# Substitutions in a nanobody directed against Cmr5

The target is the CRISPR type III-B/RAMP module-associated protein Cmr5 from Marinobacterium.

Target sequence: MSPRKSVETASRQQTIAQQRAGFALKKVLAVTPDKETANRFKAYANSLPAMIQTNGIGQALAFAKMKGNGRGPEASAWLALYKAVSEWLTTGERGIWPAQQDVMEAIVAGDQYQYQRAHAEAQALLSWIKQFARAEIAGDSHE

Starting nanobody, numbered sequentially along the chain: DVQLQASGGGSVQAGGSLRLSCVASQNISSLFYGGWYRQVPGSQRERVALIFYSLKFYAGSVEGRFTISRDNAKNSIYLQMNNLKPEDSAVYYCRAYGGRSYWGQGTQVTVSS

Structure prediction before any mutation:
Amino acid sequence: MSPRKSVETASRQQTIAQQRAGFALKKVLAVTPDKETANRFKAYANSLPAMIQTNGIGQALAFAKMKGNGRGPEASAWLALYKAVSEWLTTGERGIWPAQQDVMEAIVAGDQYQYQRAHAEAQALLSWIKQFARAEIAGDSHE
Amino acid sequence: DVQLQASGGGSVQAGGSLRLSCVASQNISSLFYGGWYRQVPGSQRERVALIFYSLKFYAGSVEGRFTISRDNAKNSIYLQMNNLKPEDSAVYYCRAYGGRSYWGQGTQVTVSS
């Protein structure tokens, strides 16, 4: 047991932040083997936060899911991005909808409070995805 | 500006071990993630291992044999390489990332049969 209540609270908050960032890194690394998919994933990760801000999380994720239908690197990249956000919001002890299999069904059935939390968590996750995609996808110049 | 110094490379027979060290010239925050990459002439630089907080990620070809670690007090990132194979021969580069990439100079690892 940690020696102080405030230390435990700070550790839990850092653990949540570490979990979000670690999850984002795992998802970015999973797309890197396919260069065409990875490059498109990076571009779409840049676009999705603004789409969420402008159109709301429901419309933005529905668009990503629709674009993820089909074949080819564009569809694969959209699907990977959609599933990353969906899994983060519906899986794990601290998921907003831990009993749901897919985020679109949860969003349709959710209340305004869950919607606002989903928006904030999606933006926080995508912020890490963008940063790690910039770091790990499409090369820096080599010496 | 942050400068990284990589060391610990050398020649070793297959099955041997080496430990690579990467020391940063300045404090790197706990939000910087670090890693080791390697490159053989004529090939693309490949990711070997990453460390972010307590999370460690490895290339499949090195998992179980290599261990990445970090000492924040010394601003250092390490790669312990065990059971080395000839295909592990490469120039190894360390990297720190925190909004931009900082790369160390390479250190040569050569594994003979």

No binding was measured, and every structure and outcome described here is a computational prediction.

## Round 1

Here Y33M+G99S is examined. In the binder's CDR1, Y33 rests against target F132, A135 and E136 and hydrogen-bonds to E136, while G99 in CDR3 grazes target R134. Predicted binding is diminished, and the starting design remains the parent sequence. The binder shifts, with M33 against target L25 and F132 and S99 making no lasting contact. Losing the hydrogen bond may contribute.

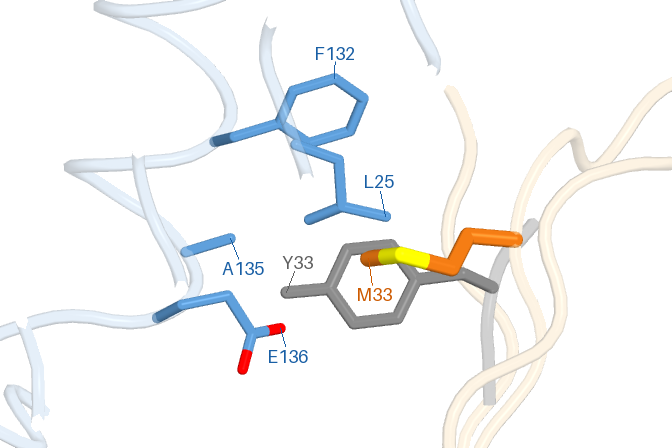
Y33M beside target L25, F132, A135 and E136, with the old side chain gray, the new one orange and target residues blue. In every panel, a dashed line is a polar contact in that particular model; the discussion ignores those that don't recur across predictions.

## Round 2

Variant L50V+F57D alters CDR2, where L50 meets target L29 and F57 covers target L25, K26 and L29. Computed affinity increases, and the variant becomes the parent sequence. V50 only brushes the target and D57 keeps just L29, but binder Y33, F52 and L55 gain contacts with target L25, G22 and K26, respectively. Smaller side chains may let these neighbours settle closer, although neither substitution can be credited alone.

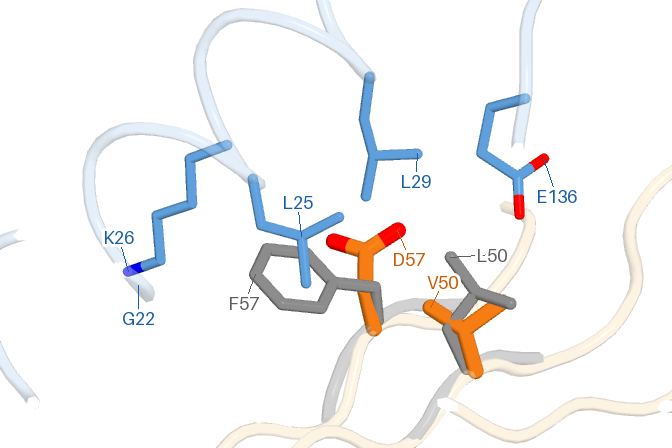
L50V+F57D beside target L25, K26 and L29.

## Round 3

F32L+S54D+K56A replaces a CDR1 ring lying on target W128, a CDR2 serine hydrogen-bonded to target Q14, and a lysine without a stable partner. There is reason to expect weaker binding, so the parent sequence stays. None of the new residues holds a contact, suggesting that leucine cannot match the ring's reach or that the serine's bond is missed.

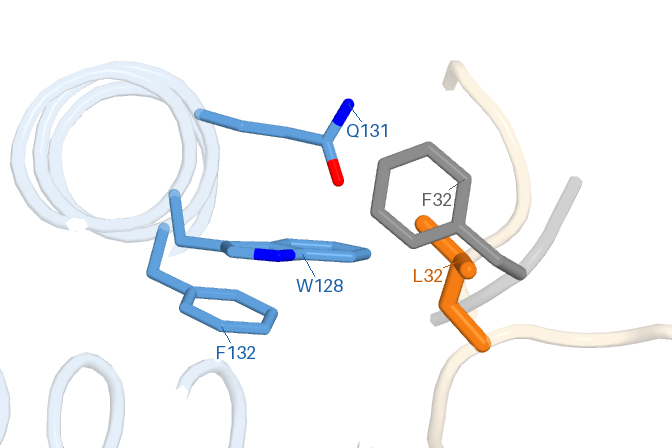
F32L beside target W128, Q131 and F132.

## Round 4

Y33T+G34M+Y97D is tried next. Binder Y33 contacts target L25, F132, A135 and E136, G34 has no steady partner, and Y97 in CDR3 hydrogen-bonds to target Q131 and lies on A135. Modelled binding drops sharply, and the variant is discarded. It cannot be placed reliably on the target, so contacts cannot identify the substitution responsible.

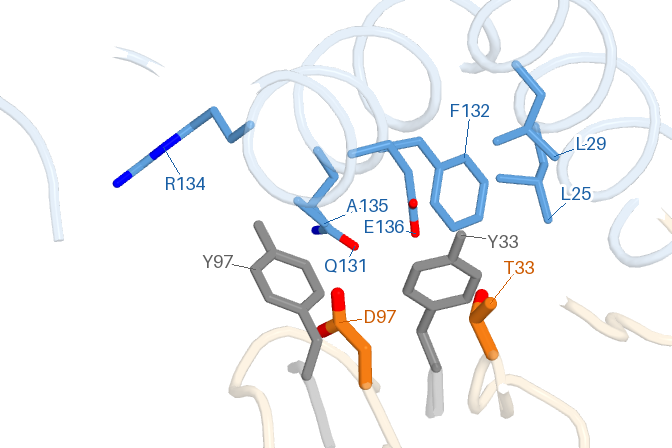
Y33T+Y97D beside target Q131, F132, A135 and E136.

## Round 5

Y33K+F52V+Y97I changes the same two tyrosines and the CDR2 ring that spans target A21, G22, W128 and F132. Predicted binding is greatly diminished, and the parent sequence stands. No dependable complex emerges, perhaps because too much aromatic surface is removed at once.

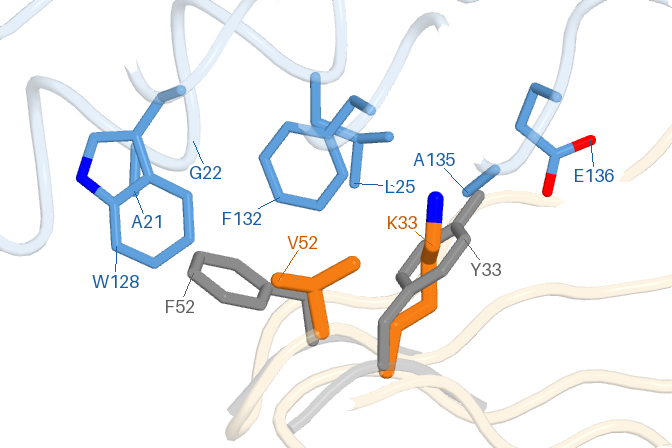
Y33K+F52V laid onto the parent's pose, beside target A21, W128, F132 and E136.

## Round 6

Variant Y33F+S54N alters the binder residues that hydrogen-bond to target E136 and Q14, respectively. Computed affinity falls far below that of the parent sequence, which is kept. F33 still meets target L25, F132 and E136 but has no hydroxyl to offer, and N54 makes only glancing contacts. As in round 1, losing a donor to target E136 is a plausible cost.

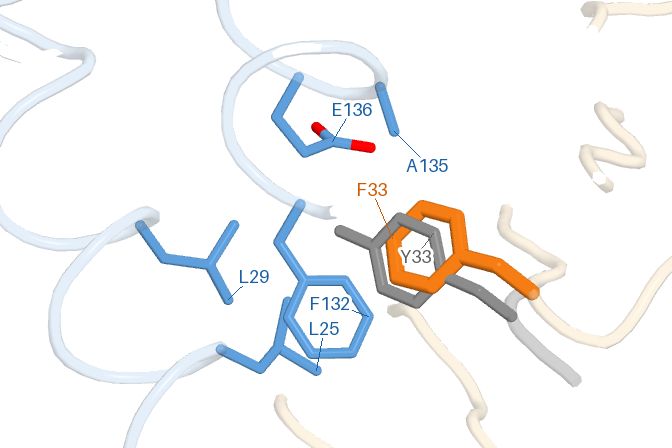
Y33F beside target L25, F132 and E136.

## Round 7

F52Y+S101G adds a hydroxyl to the ring facing target A21, G22, W128 and F132, and removes a CDR3 serine that skims target E143. Much weaker binding is expected, and neither substitution is retained. The binder's placement is uncertain, but a hydroxyl may be hard to bury in this nonpolar patch.

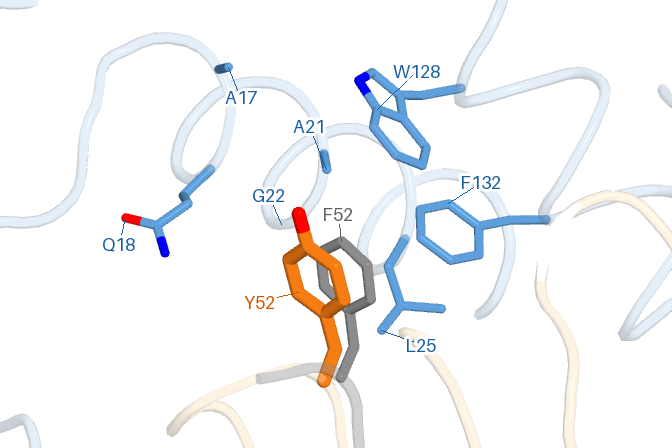
F52Y beside target A21, G22, W128 and F132.

## Round 8

In L55K+R95G+Y97Q, the original leucine lies along target G22, L25 and K26, the arginine forms a salt bridge with target E136 and bonds to the A135 backbone, and the tyrosine bonds to target Q131. Modelled binding drops steeply, leaving the parent sequence in place. No reliable pose results. Glycine cannot pair with a carboxylate, which offers one likely reason.

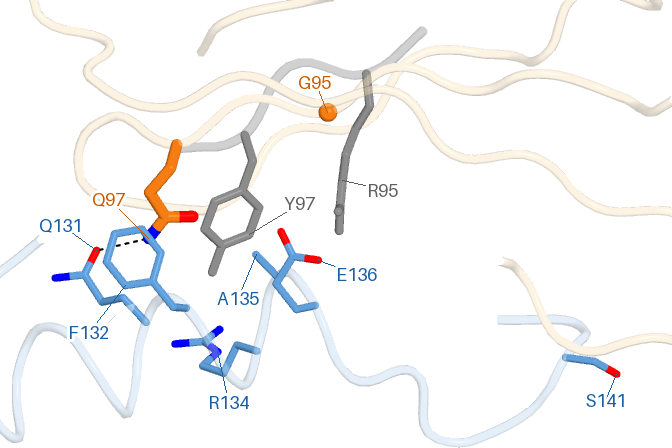
R95G+Y97Q beside target Q131, A135 and E136.

## Round 9

Here F52H+S54N+G99S is examined, changing the ring on target W128 and F132, the serine bonded to target Q14, and a glycine grazing target Q131. Predicted binding is greatly diminished, and the variant is dropped. Its orientation is unresolved, though histidine may be too polar for the site that phenylalanine fills.

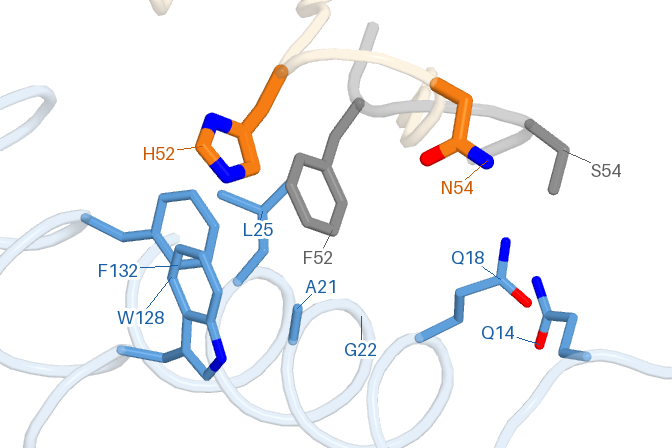
F52H+S54N beside target Q14, A21, W128 and F132.

## Round 10

Variant L55D+S101N replaces the CDR2 leucine on target G22, L25 and K26 and the serine near target E143. Computed affinity decreases greatly, so the parent sequence continues. No trustworthy arrangement is found. Placing a charge against target L25 could cost more than any attraction to K26 returns.

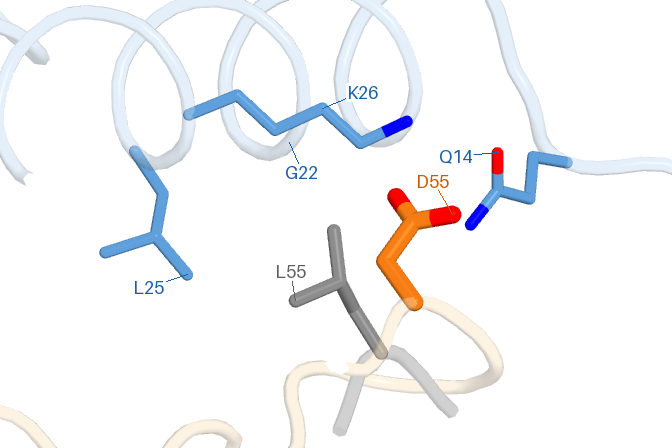
L55D beside target G22, L25 and K26.

## Round 11

D57N+Y97S+R100N affects an aspartate touching target L29, the tyrosine on target Q131 and A135, and a CDR3 arginine without a regular partner. There is reason to expect far weaker binding, and the variant is set aside. Without a dependable pose, the loss of the tyrosine's contacts is only a candidate explanation.

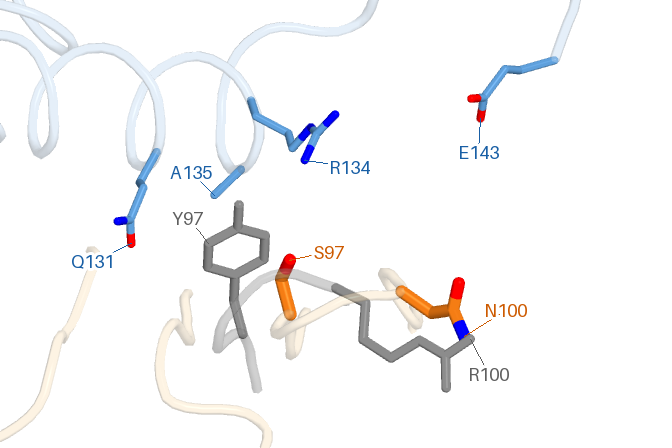
Y97S+R100N beside target Q131, R134, A135 and E143.

## Round 12

F52Y+D57F is tried, changing the ring between target A21, G22, W128 and F132 and restoring phenylalanine beside target L29. Modelled binding drops, and the parent sequence is kept. In a shifted pose, F57 regains target L25 and K26, while Y52 keeps W128 and F132 but loses A21 and G22. Together with round 7, this casts suspicion on the added hydroxyl.

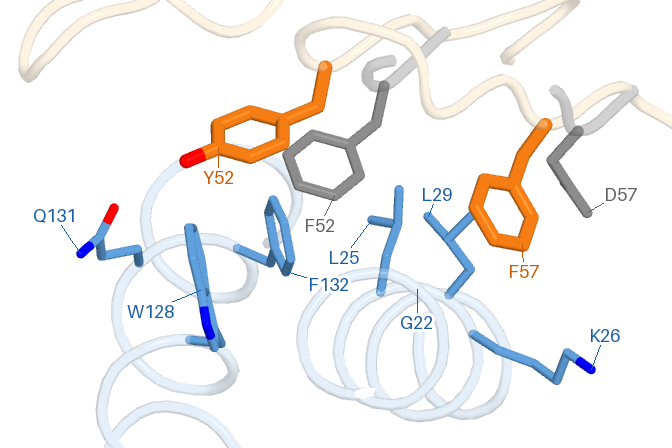
F52Y+D57F beside target L25, K26, L29, W128 and F132.

## Round 13

Here Y33T+K56A+D57F is examined. Binder Y33 lies on target L25, F132 and A135 and bonds to E136, K56 has no stable contact, and D57 touches only target L29. Predicted binding is enhanced, and all three substitutions enter the parent sequence.

The binder shifts, with T33 still touching target F132 and hydrogen-bonding to E136, and F57 covering target G22, L25, K26 and L29. Binder F32 gains target A135, and framework R47 gains a bond to the target E136 backbone, although Y37 loses its bond to that residue. Threonine may supply the useful hydroxyl with less bulk. Its presence here suggests that the loss in round 4 depended on the accompanying residues.

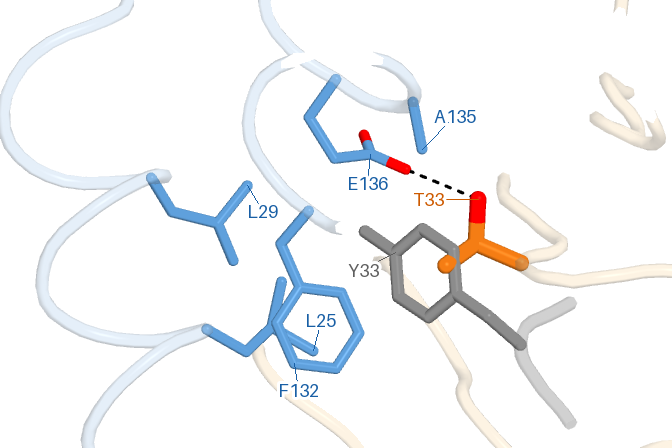
Y33T beside target L25, F132, A135 and E136.

## Round 14

Variant F32Y+T33H+Y97F alters the ring on target W128, Q131, F132 and A135, the threonine bonded to target E136, and the tyrosine now on target R134 and A135. Computed affinity decreases greatly, and the parent sequence stands. The pose moves, and although Y32 bonds to target Q131 and H33 to E136, neither retains F132. F97 keeps only target A135. Hydrogen bonds apparently do not compensate for the lost packing.

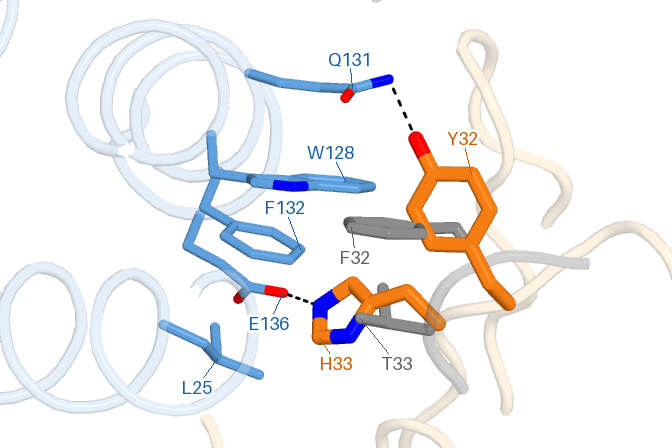
F32Y+T33H beside target W128, Q131, F132 and E136, with the old binder laid onto the new pose.

## Round 15

L31F+Y53R+S54D changes CDR1 and CDR2 residues that have no persistent target contact in the parent sequence. There is reason to expect stronger binding, and all three are carried forward. The pose shifts, yet F31 still lacks a partner, R53 only brushes target W128, and D54 just reaches target Q18. These contacts do not explain the gain, which might instead reflect loop shape.

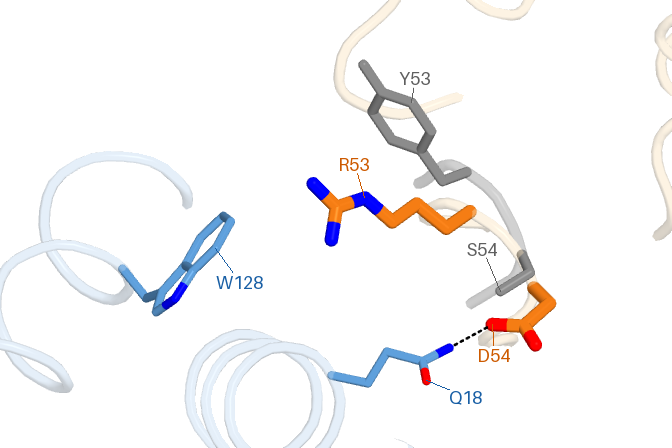
Y53R+S54D beside target Q18 and W128.

## Round 16

F52G+R95M is tried, removing the ring on target A21, W128 and F132 and the arginine paired with target E136. Modelled binding drops sharply, and the parent sequence is retained. The binder has no well-defined placement, plausibly because a hydrophobic anchor and a salt bridge disappear together.

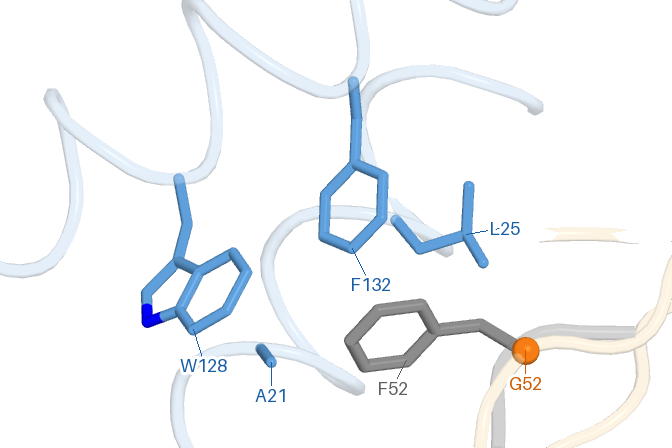
F52G laid onto the parent's pose, beside target A21, L25, W128 and F132.

## Round 17

F32T+Y97W shrinks the residue on target W128, Q131, F132 and A135 and enlarges the one on target R134 and A135. Predicted binding is greatly diminished, and neither substitution is kept. No reliable structure is obtained. Threonine may leave the helix uncovered, or tryptophan may crowd it.

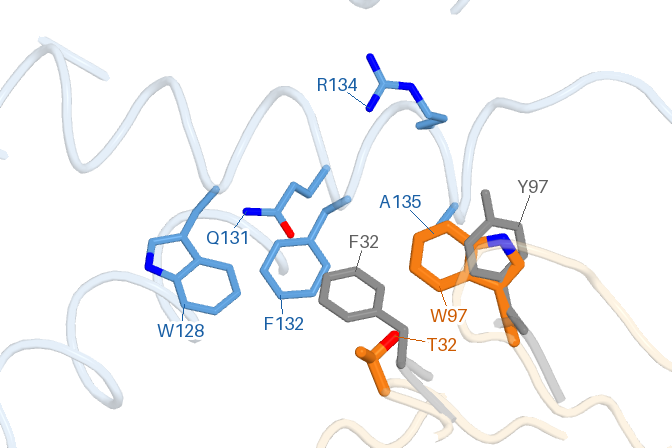
F32T+Y97W laid onto the parent's pose, beside target W128, F132, R134 and A135.

## Round 18

Variant F52P+R100G+S101G replaces the ring on target A21, W128 and F132, an unpartnered arginine, and a serine skimming target S141. Computed affinity falls far below that of the parent sequence, which stays. P52 keeps target W128 and F132 but loses A21, and in the shifted pose T33 loses target F132 and its bond to E136. Proline may distort CDR2, and the glycines may loosen CDR3.

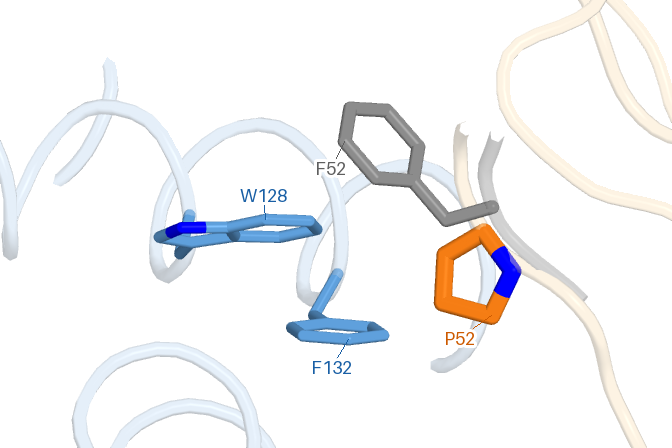
F52P beside target W128 and F132, with the old binder laid onto the new pose.

## What the predictions favor

The best design is that of round 15, with predicted binding far better than at the start. It carries L31F+Y33T+L50V+Y53R+S54D+K56A, position 57 having returned to phenylalanine.

Final sequence: DVQLQASGGGSVQAGGSLRLSCVASQNISSFFTGGWYRQVPGSQRERVAVIFRDLAFYAGSVEGRFTISRDNAKNSIYLQMNNLKPEDSAVYYCRAYGGRSYWGQGTQVTVSS

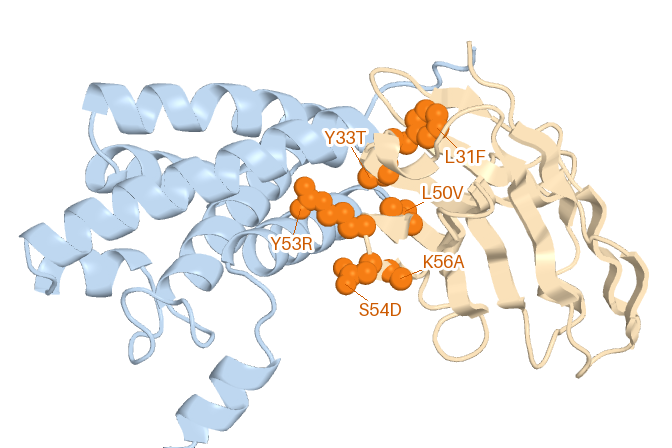
The final complex, with the target pale blue, the binder pale orange and side chains that differ from the start as orange spheres.

The predictions favor nonpolar coverage of two helical stretches of the target. Binder F32 covers target W128 and F132, F52 bridges those residues to target A21, and F57 lies along target G22, L25, K26 and L29, with V50 also on L29. Tyrosine is favored at binder position 97, against target R134 and A135. Position 57 appears more tolerant, since aspartate also occurs there in an improved design.

The polar centre is target E136. In the final model it forms salt bridges with binder R47 and R95 and accepts hydrogen bonds from T33 and Y37, so arginines and hydroxyl groups suit these positions.

The predictions disfavor variants that replace F32, F52, R95 or Y97, put a charge at position 55, or leave position 33 without a hydroxyl. Because every round combines substitutions, these preferences for individual residues remain inferences.